Interviewer: The target is gamma-glutamylaminecyclotransferase from sea turtles (Chelonioidea), with this sequence: MARVFVYGTLKKGQPNYQHMLNGTHGTAKFQGRGRTVEKYPLVITGKYNIPFLLNIPGTGHHVTGEIYSVDDQMLQFLDEFEGCPDMYQRTPVRLEVVEWEDKSSAPEERPAVNSIIECFVYSTTTYQPAWINLPYYDNYDSLGNHGLHYVLRESRD

The starting design is a 91-residue minibinder: RRRRSSGKVTREELQRFNAVMAVLEEDMRRNGLPEISLMDADDPDELYELLEEMVSRVPPEVVERALREQGLSVEEFYDIGVREYEFFASR

How does it sit on the target?

Designer: Every structure and every shift in binding here comes from computer prediction, with nothing measured experimentally. In the binder's first helix, R11 and L14 lie against the target's D86, M87 and T126, while N18 hydrogen-bonds to the backbone of target T126 and Y127. From a loop, binder M39 and D42 meet target K47. In the fourth helix, E84 bonds to target Q128, and F87 and F88 flank target M87. The binder's terminal R91 forms a salt bridge with target E82.

Interviewer: What happens with D to T at position 43, F to W at 87 and R to H at 91?

Designer: Predicted affinity falls. Binder position 43 has no lasting contact either way. W87 reaches target Y88 but leaves E82 and G83. H91, shorter than arginine and mostly uncharged, loses the salt bridge to target E82 and the packing on F81. That lost charge pair is a plausible cause, though the changes can't be separated.

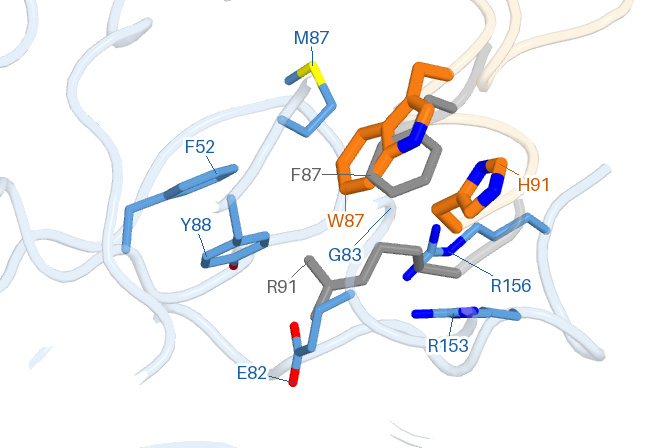
R to H at 91 and F to W at 87 near target E82, M87 and Y88, with old side chains gray, new ones orange and target residues blue. Only one of the repeated predictions is pictured each time, with dashes for its possible hydrogen bonds; the text follows the consensus of the predictions, so the two can differ.

Interviewer: And T to Y at position 10, with D to V at 42?

Designer: Predicted affinity drops sharply, and no reliable pose emerges. In the parent, binder T10 only grazes target D86, while D42 pairs with target K47. Valine cannot make that salt bridge, and tyrosine adds considerable bulk, so either could be responsible.

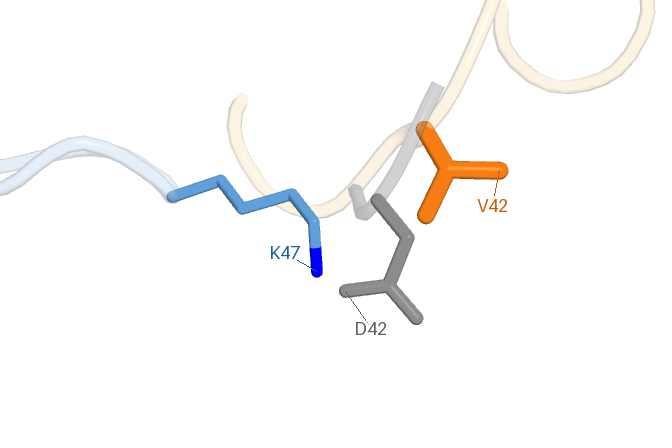
D to V at position 42, with target K47.

Interviewer: How about M to S at position 39 and R to F at 91?

Designer: The fall in predicted affinity is large, leaving the placement uncertain. Binder M39 normally rests on target T45 and W131, and serine offers little nonpolar surface to replace it. Phenylalanine at 91 has no charge for target E82. Two separate parts of the interface probably weaken together.

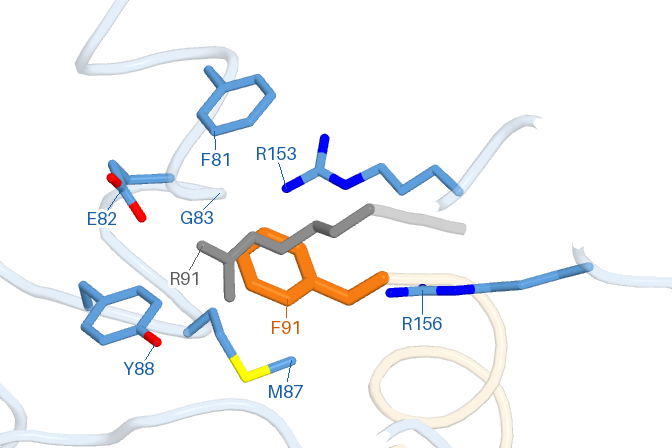
R to F at position 91, with target F81, E82, R153 and R156.

Interviewer: Suppose the loop takes L to Q at position 38, M to V at 39 and D to T at 42.

Designer: Again predicted affinity falls steeply, with no dependable pose. Binder L38 only brushes target Q128, but the others do more. Valine lacks methionine's reach toward target W131, and threonine lacks aspartate's charge for K47. Both also branch near the backbone, which might reshape the loop.

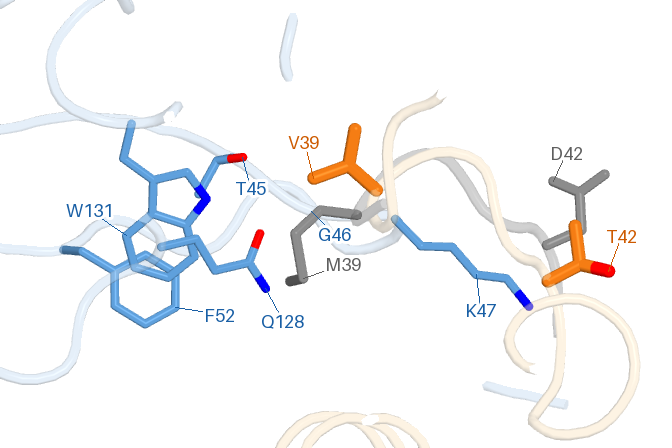
M to V at 39 and D to T at 42, with target T45, K47 and W131.

Interviewer: What about D to E at position 42 and E to A at 84?

Designer: This design's predicted affinity falls. Binder E42 preserves the salt bridge with target K47, whereas A84 loses the hydrogen bond to target Q128 and most of its contact with M87. Binder E25 picks up a bond to Q128, apparently without making up the difference. The contacts point toward shortening position 84 as the cost.

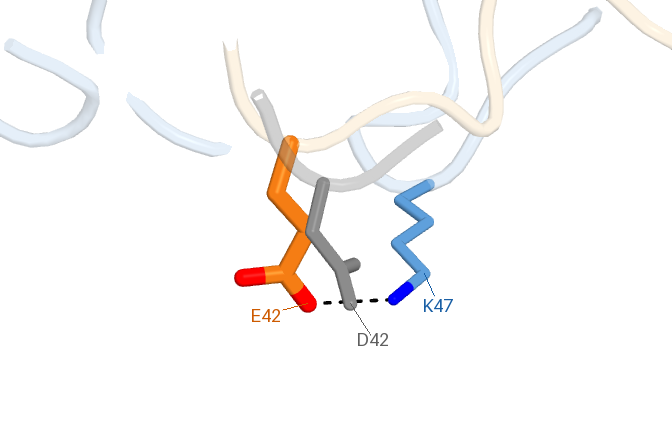
D to E at position 42, with target K47.

Interviewer: And pairing L to Q at position 38 with F to W at 87?

Designer: That lowers predicted affinity. Binder Q38 skims target Q128 just as leucine does. W87 again trades target E82 and G83 for Y88, and the binder's loop loses its salt bridge and the M39 backbone bond to target K47. A pose survives, so Q38 alone probably doesn't explain the collapse of the design with three loop changes.

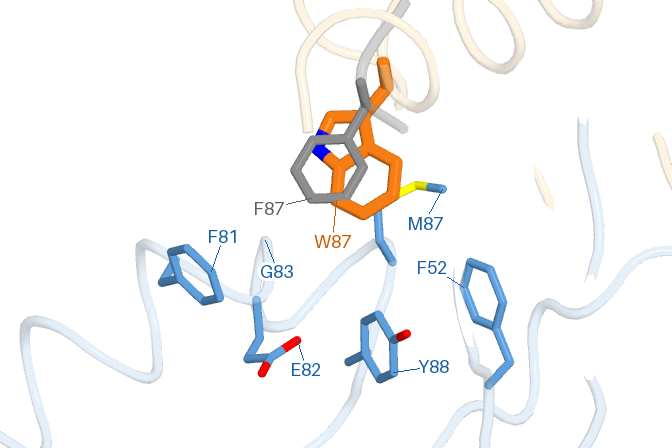
F to W at position 87, with target E82, G83, M87 and Y88.

Interviewer: What comes of V to P at position 9 and E to Q at 84?

Designer: Predicted affinity rises, and this design becomes the parent. Binder P9 settles against target M87, which valine hardly reaches, and neighboring K8 now lies on target G83 and M87. Proline may steady that stretch of loop. Q84 retains the hydrogen bond to target Q128, so that bond needs no negative charge. Either change could supply the gain.

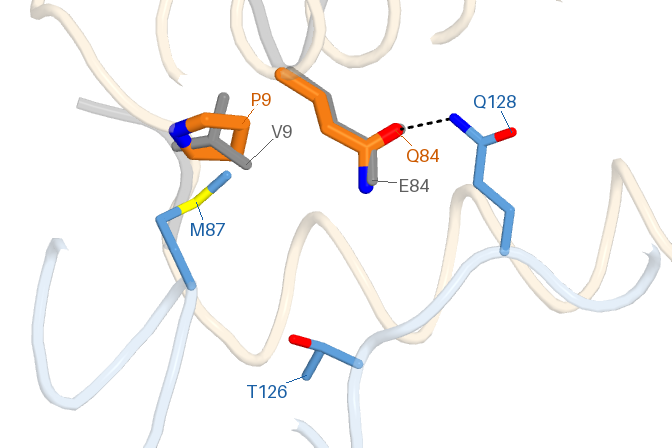
E to Q at 84 and V to P at 9, with target M87, T126 and Q128.

Interviewer: On that parent, what about K to R at position 8, F to W at 87 and A to R at 89?

Designer: Predicted affinity rises again, and all three carry forward. Binder R8 keeps lysine's salt bridge with target D86, and its broader charged tip adds hydrogen bonds to the backbone of G83 and C84. R89 gains contact with target Y48. This time W87 reaches target Y88 while holding on to E82 and G83. Tryptophan also appears in two designs that fare worse, so its fit may depend on the surrounding residues.

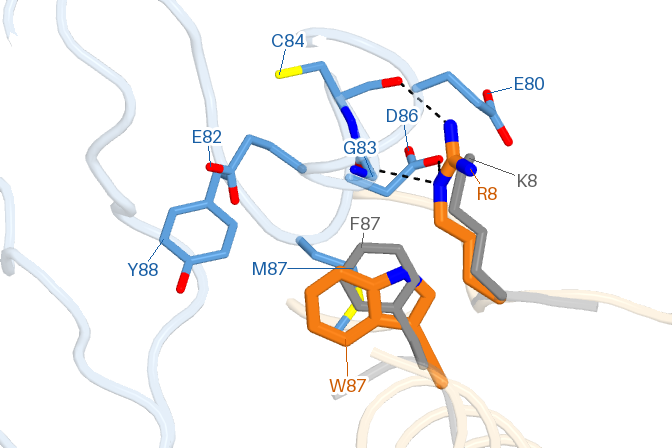
K to R at 8 and F to W at 87, with target G83, C84, D86, M87 and Y88.

Interviewer: How does M to D at position 39 fare with R to H at 91?

Designer: Down goes predicted affinity. Binder D39 touches target G46 but gives up methionine's contact with Q128 and its backbone bond to K47. H91 shifts toward target R153, losing the salt bridge with E82 and the packing on I50 and F81. Both histidine designs lose that bridge, which suggests arginine's length and charge matter here.

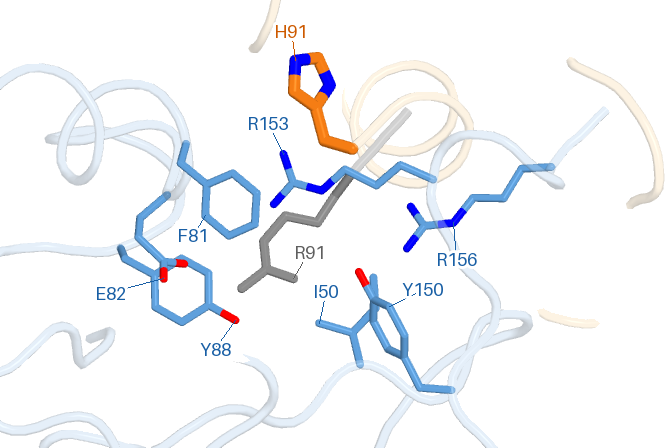
R to H at position 91, with target I50, F81, E82 and R153.

Interviewer: And A to S at position 22, with R to E at 89?

Designer: Predicted affinity holds about level, and the parent stays. Binder S22 is small enough to sit on target P129 as alanine does. Despite the reversed charge, E89 still touches target Y48 and bonds to R156. That bond uses the binder's backbone, which may explain why the side chain matters little.

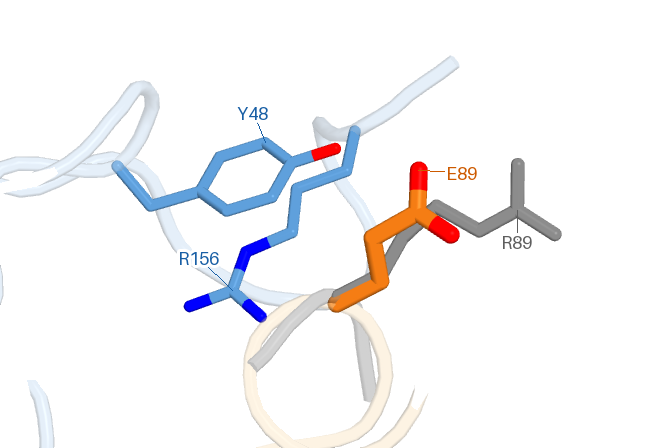
R to E at position 89, with target Y48 and R156.

Interviewer: Take R to Q at position 8, R to A at 11 and L to F at 14. What then?

Designer: Predicted affinity plunges, and the binder has no trustworthy placement. In the parent, all three positions meet target D86 and its surroundings. Glutamine cannot form R8's salt bridge, alanine cannot replace R11's side-chain contacts with target P85 and T126, and phenylalanine may crowd the space L14 fills beside target M87. Their individual shares are unknown.

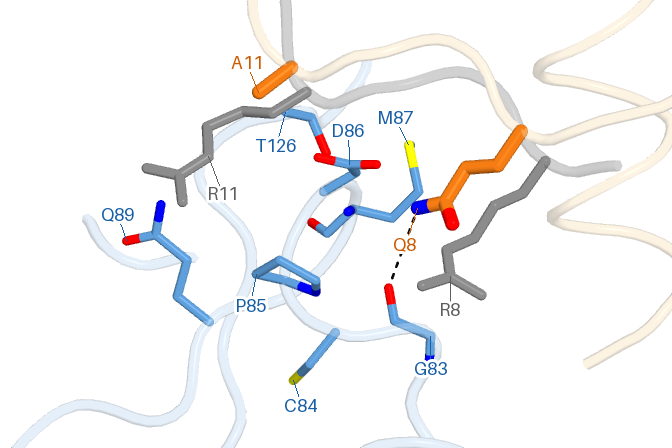
R to Q at 8 and R to A at 11, with target P85, D86, M87 and T126.

Interviewer: What about A to P at position 22 and A to L at 41?

Designer: There is a large fall in predicted affinity, without a credible pose. Binder A22 sits within the first helix against target P129. Serine is tolerated there, but proline lacks a backbone hydrogen-bond donor and could kink the helix. Binder A41 makes only glancing contact with target K47, though the larger leucine could contribute too.

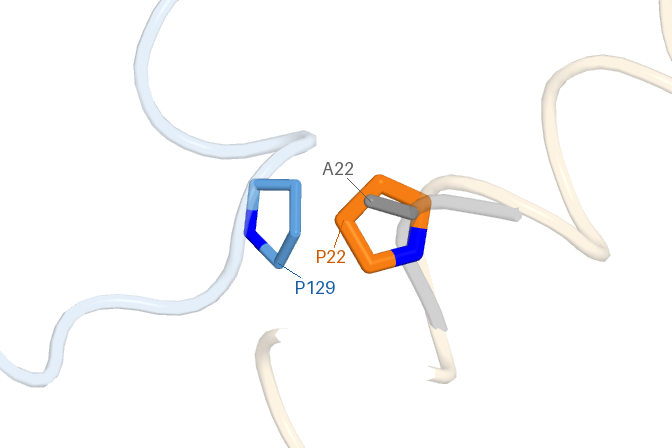
A to P at position 22 beside target P129, with the variant laid onto the parent's pose.

Interviewer: And F to I at position 88, with R to A at 89?

Designer: Predicted affinity rises, making this the new parent. Binder I88 keeps phenylalanine's contacts with the target's hydrophobic I50, F52 and W131, while releasing T45 and M87. The smaller side chain may fit that patch more comfortably. A89, the starting residue restored, still meets target Y48 and R156. Binder M39 regains target W131, but the loop loses several polar links to K47, including the salt bridge. The contacts don't fully explain the gain.

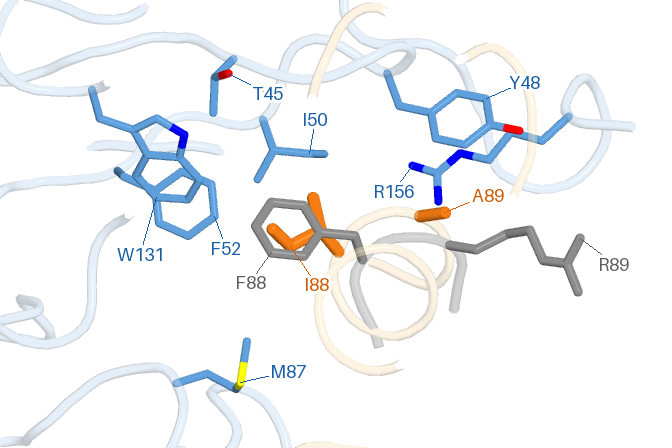
F to I at 88 and R to A at 89, with target Y48, I50, F52, W131 and R156.

Interviewer: What follows from P to N at position 9, N to V at 18 and R to S at 91?

Designer: Predicted affinity falls a long way, and the pose becomes unreliable. Valine cannot make binder N18's hydrogen bonds to the backbone of target T126 and Y127, and serine cannot form R91's salt bridge with target E82. Binder P9 has only faint contact by now, though replacing it may loosen its loop.

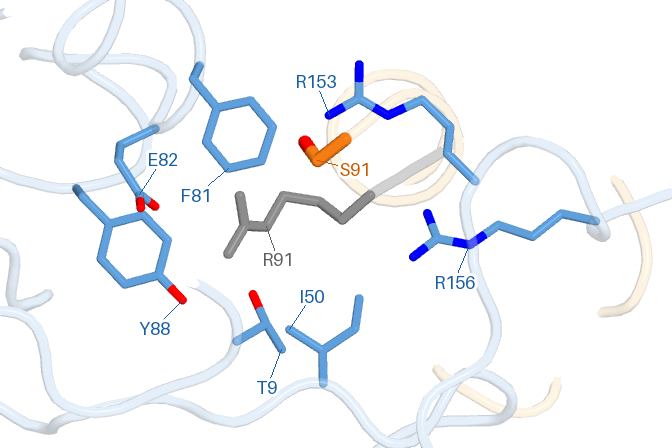
R to S at position 91, with target E82, Y88 and R153.

Interviewer: And R to A at position 8, R to Y at 11 and N to W at 18?

Designer: A steep drop in predicted affinity, with no convincing pose. Alanine removes binder R8's salt bridges to target E80 and D86. Tryptophan puts a large ring where N18 bonds to the target's backbone. Binder R11 now bonds to target D86 through its own backbone, so tyrosine's effect is harder to judge.

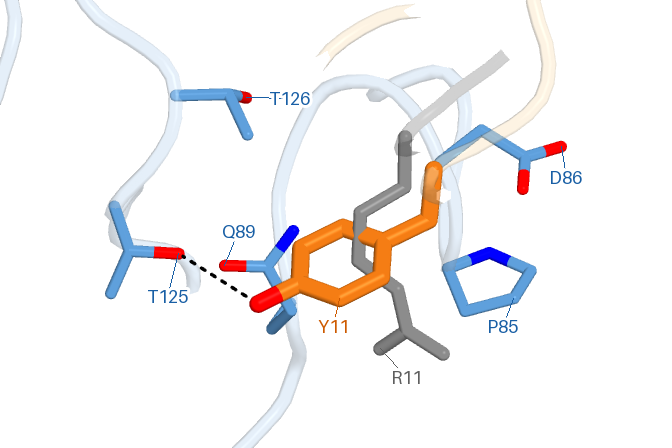
R to Y at position 11, with target P85, D86 and T126.

Interviewer: Which design comes out best overall?

Designer: The one that adds I88 to R8, P9, Q84 and W87. Its predicted affinity is far above the start's, and its modelled interface is confident. Its sequence is: RRRRSSGRPTREELQRFNAVMAVLEEDMRRNGLPEISLMDADDPDELYELLEEMVSRVPPEVVERALREQGLSVEEFYDIGVRQYEWIASR

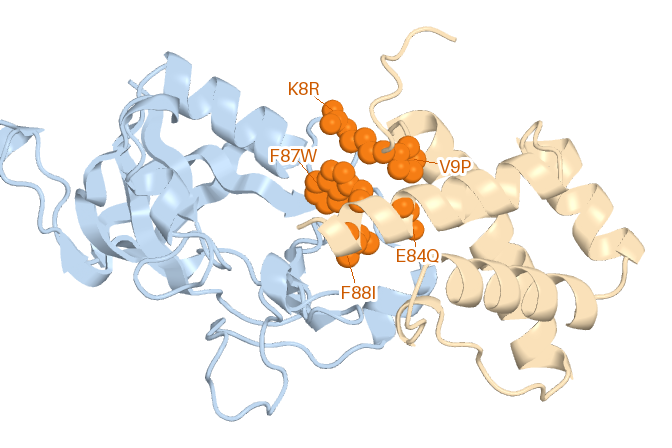
The whole final complex, with the target pale blue, the binder pale orange and side chains that differ from the start as orange spheres.

Interviewer: So what does this target want from a binder?

Designer: The predictions favor arginines at binder positions 8 and 91, facing the target's acidic E80, D86 and E82. They favor a compact hydrophobic residue at 88 for target I50, F52 and W131, with an aromatic at 87 beside target M87. Asparagine at 18 and glutamine at 84 supply hydrogen bonds along target T126 to Q128. The best design also keeps P9, R11, L14, M39 and D42, while position 89 accepts varied side chains.

They disfavor removing those arginines, shortening 39 or 84, replacing N18 with a nonpolar residue, and putting proline at 22. Because every design combines changes, each preference remains an inference.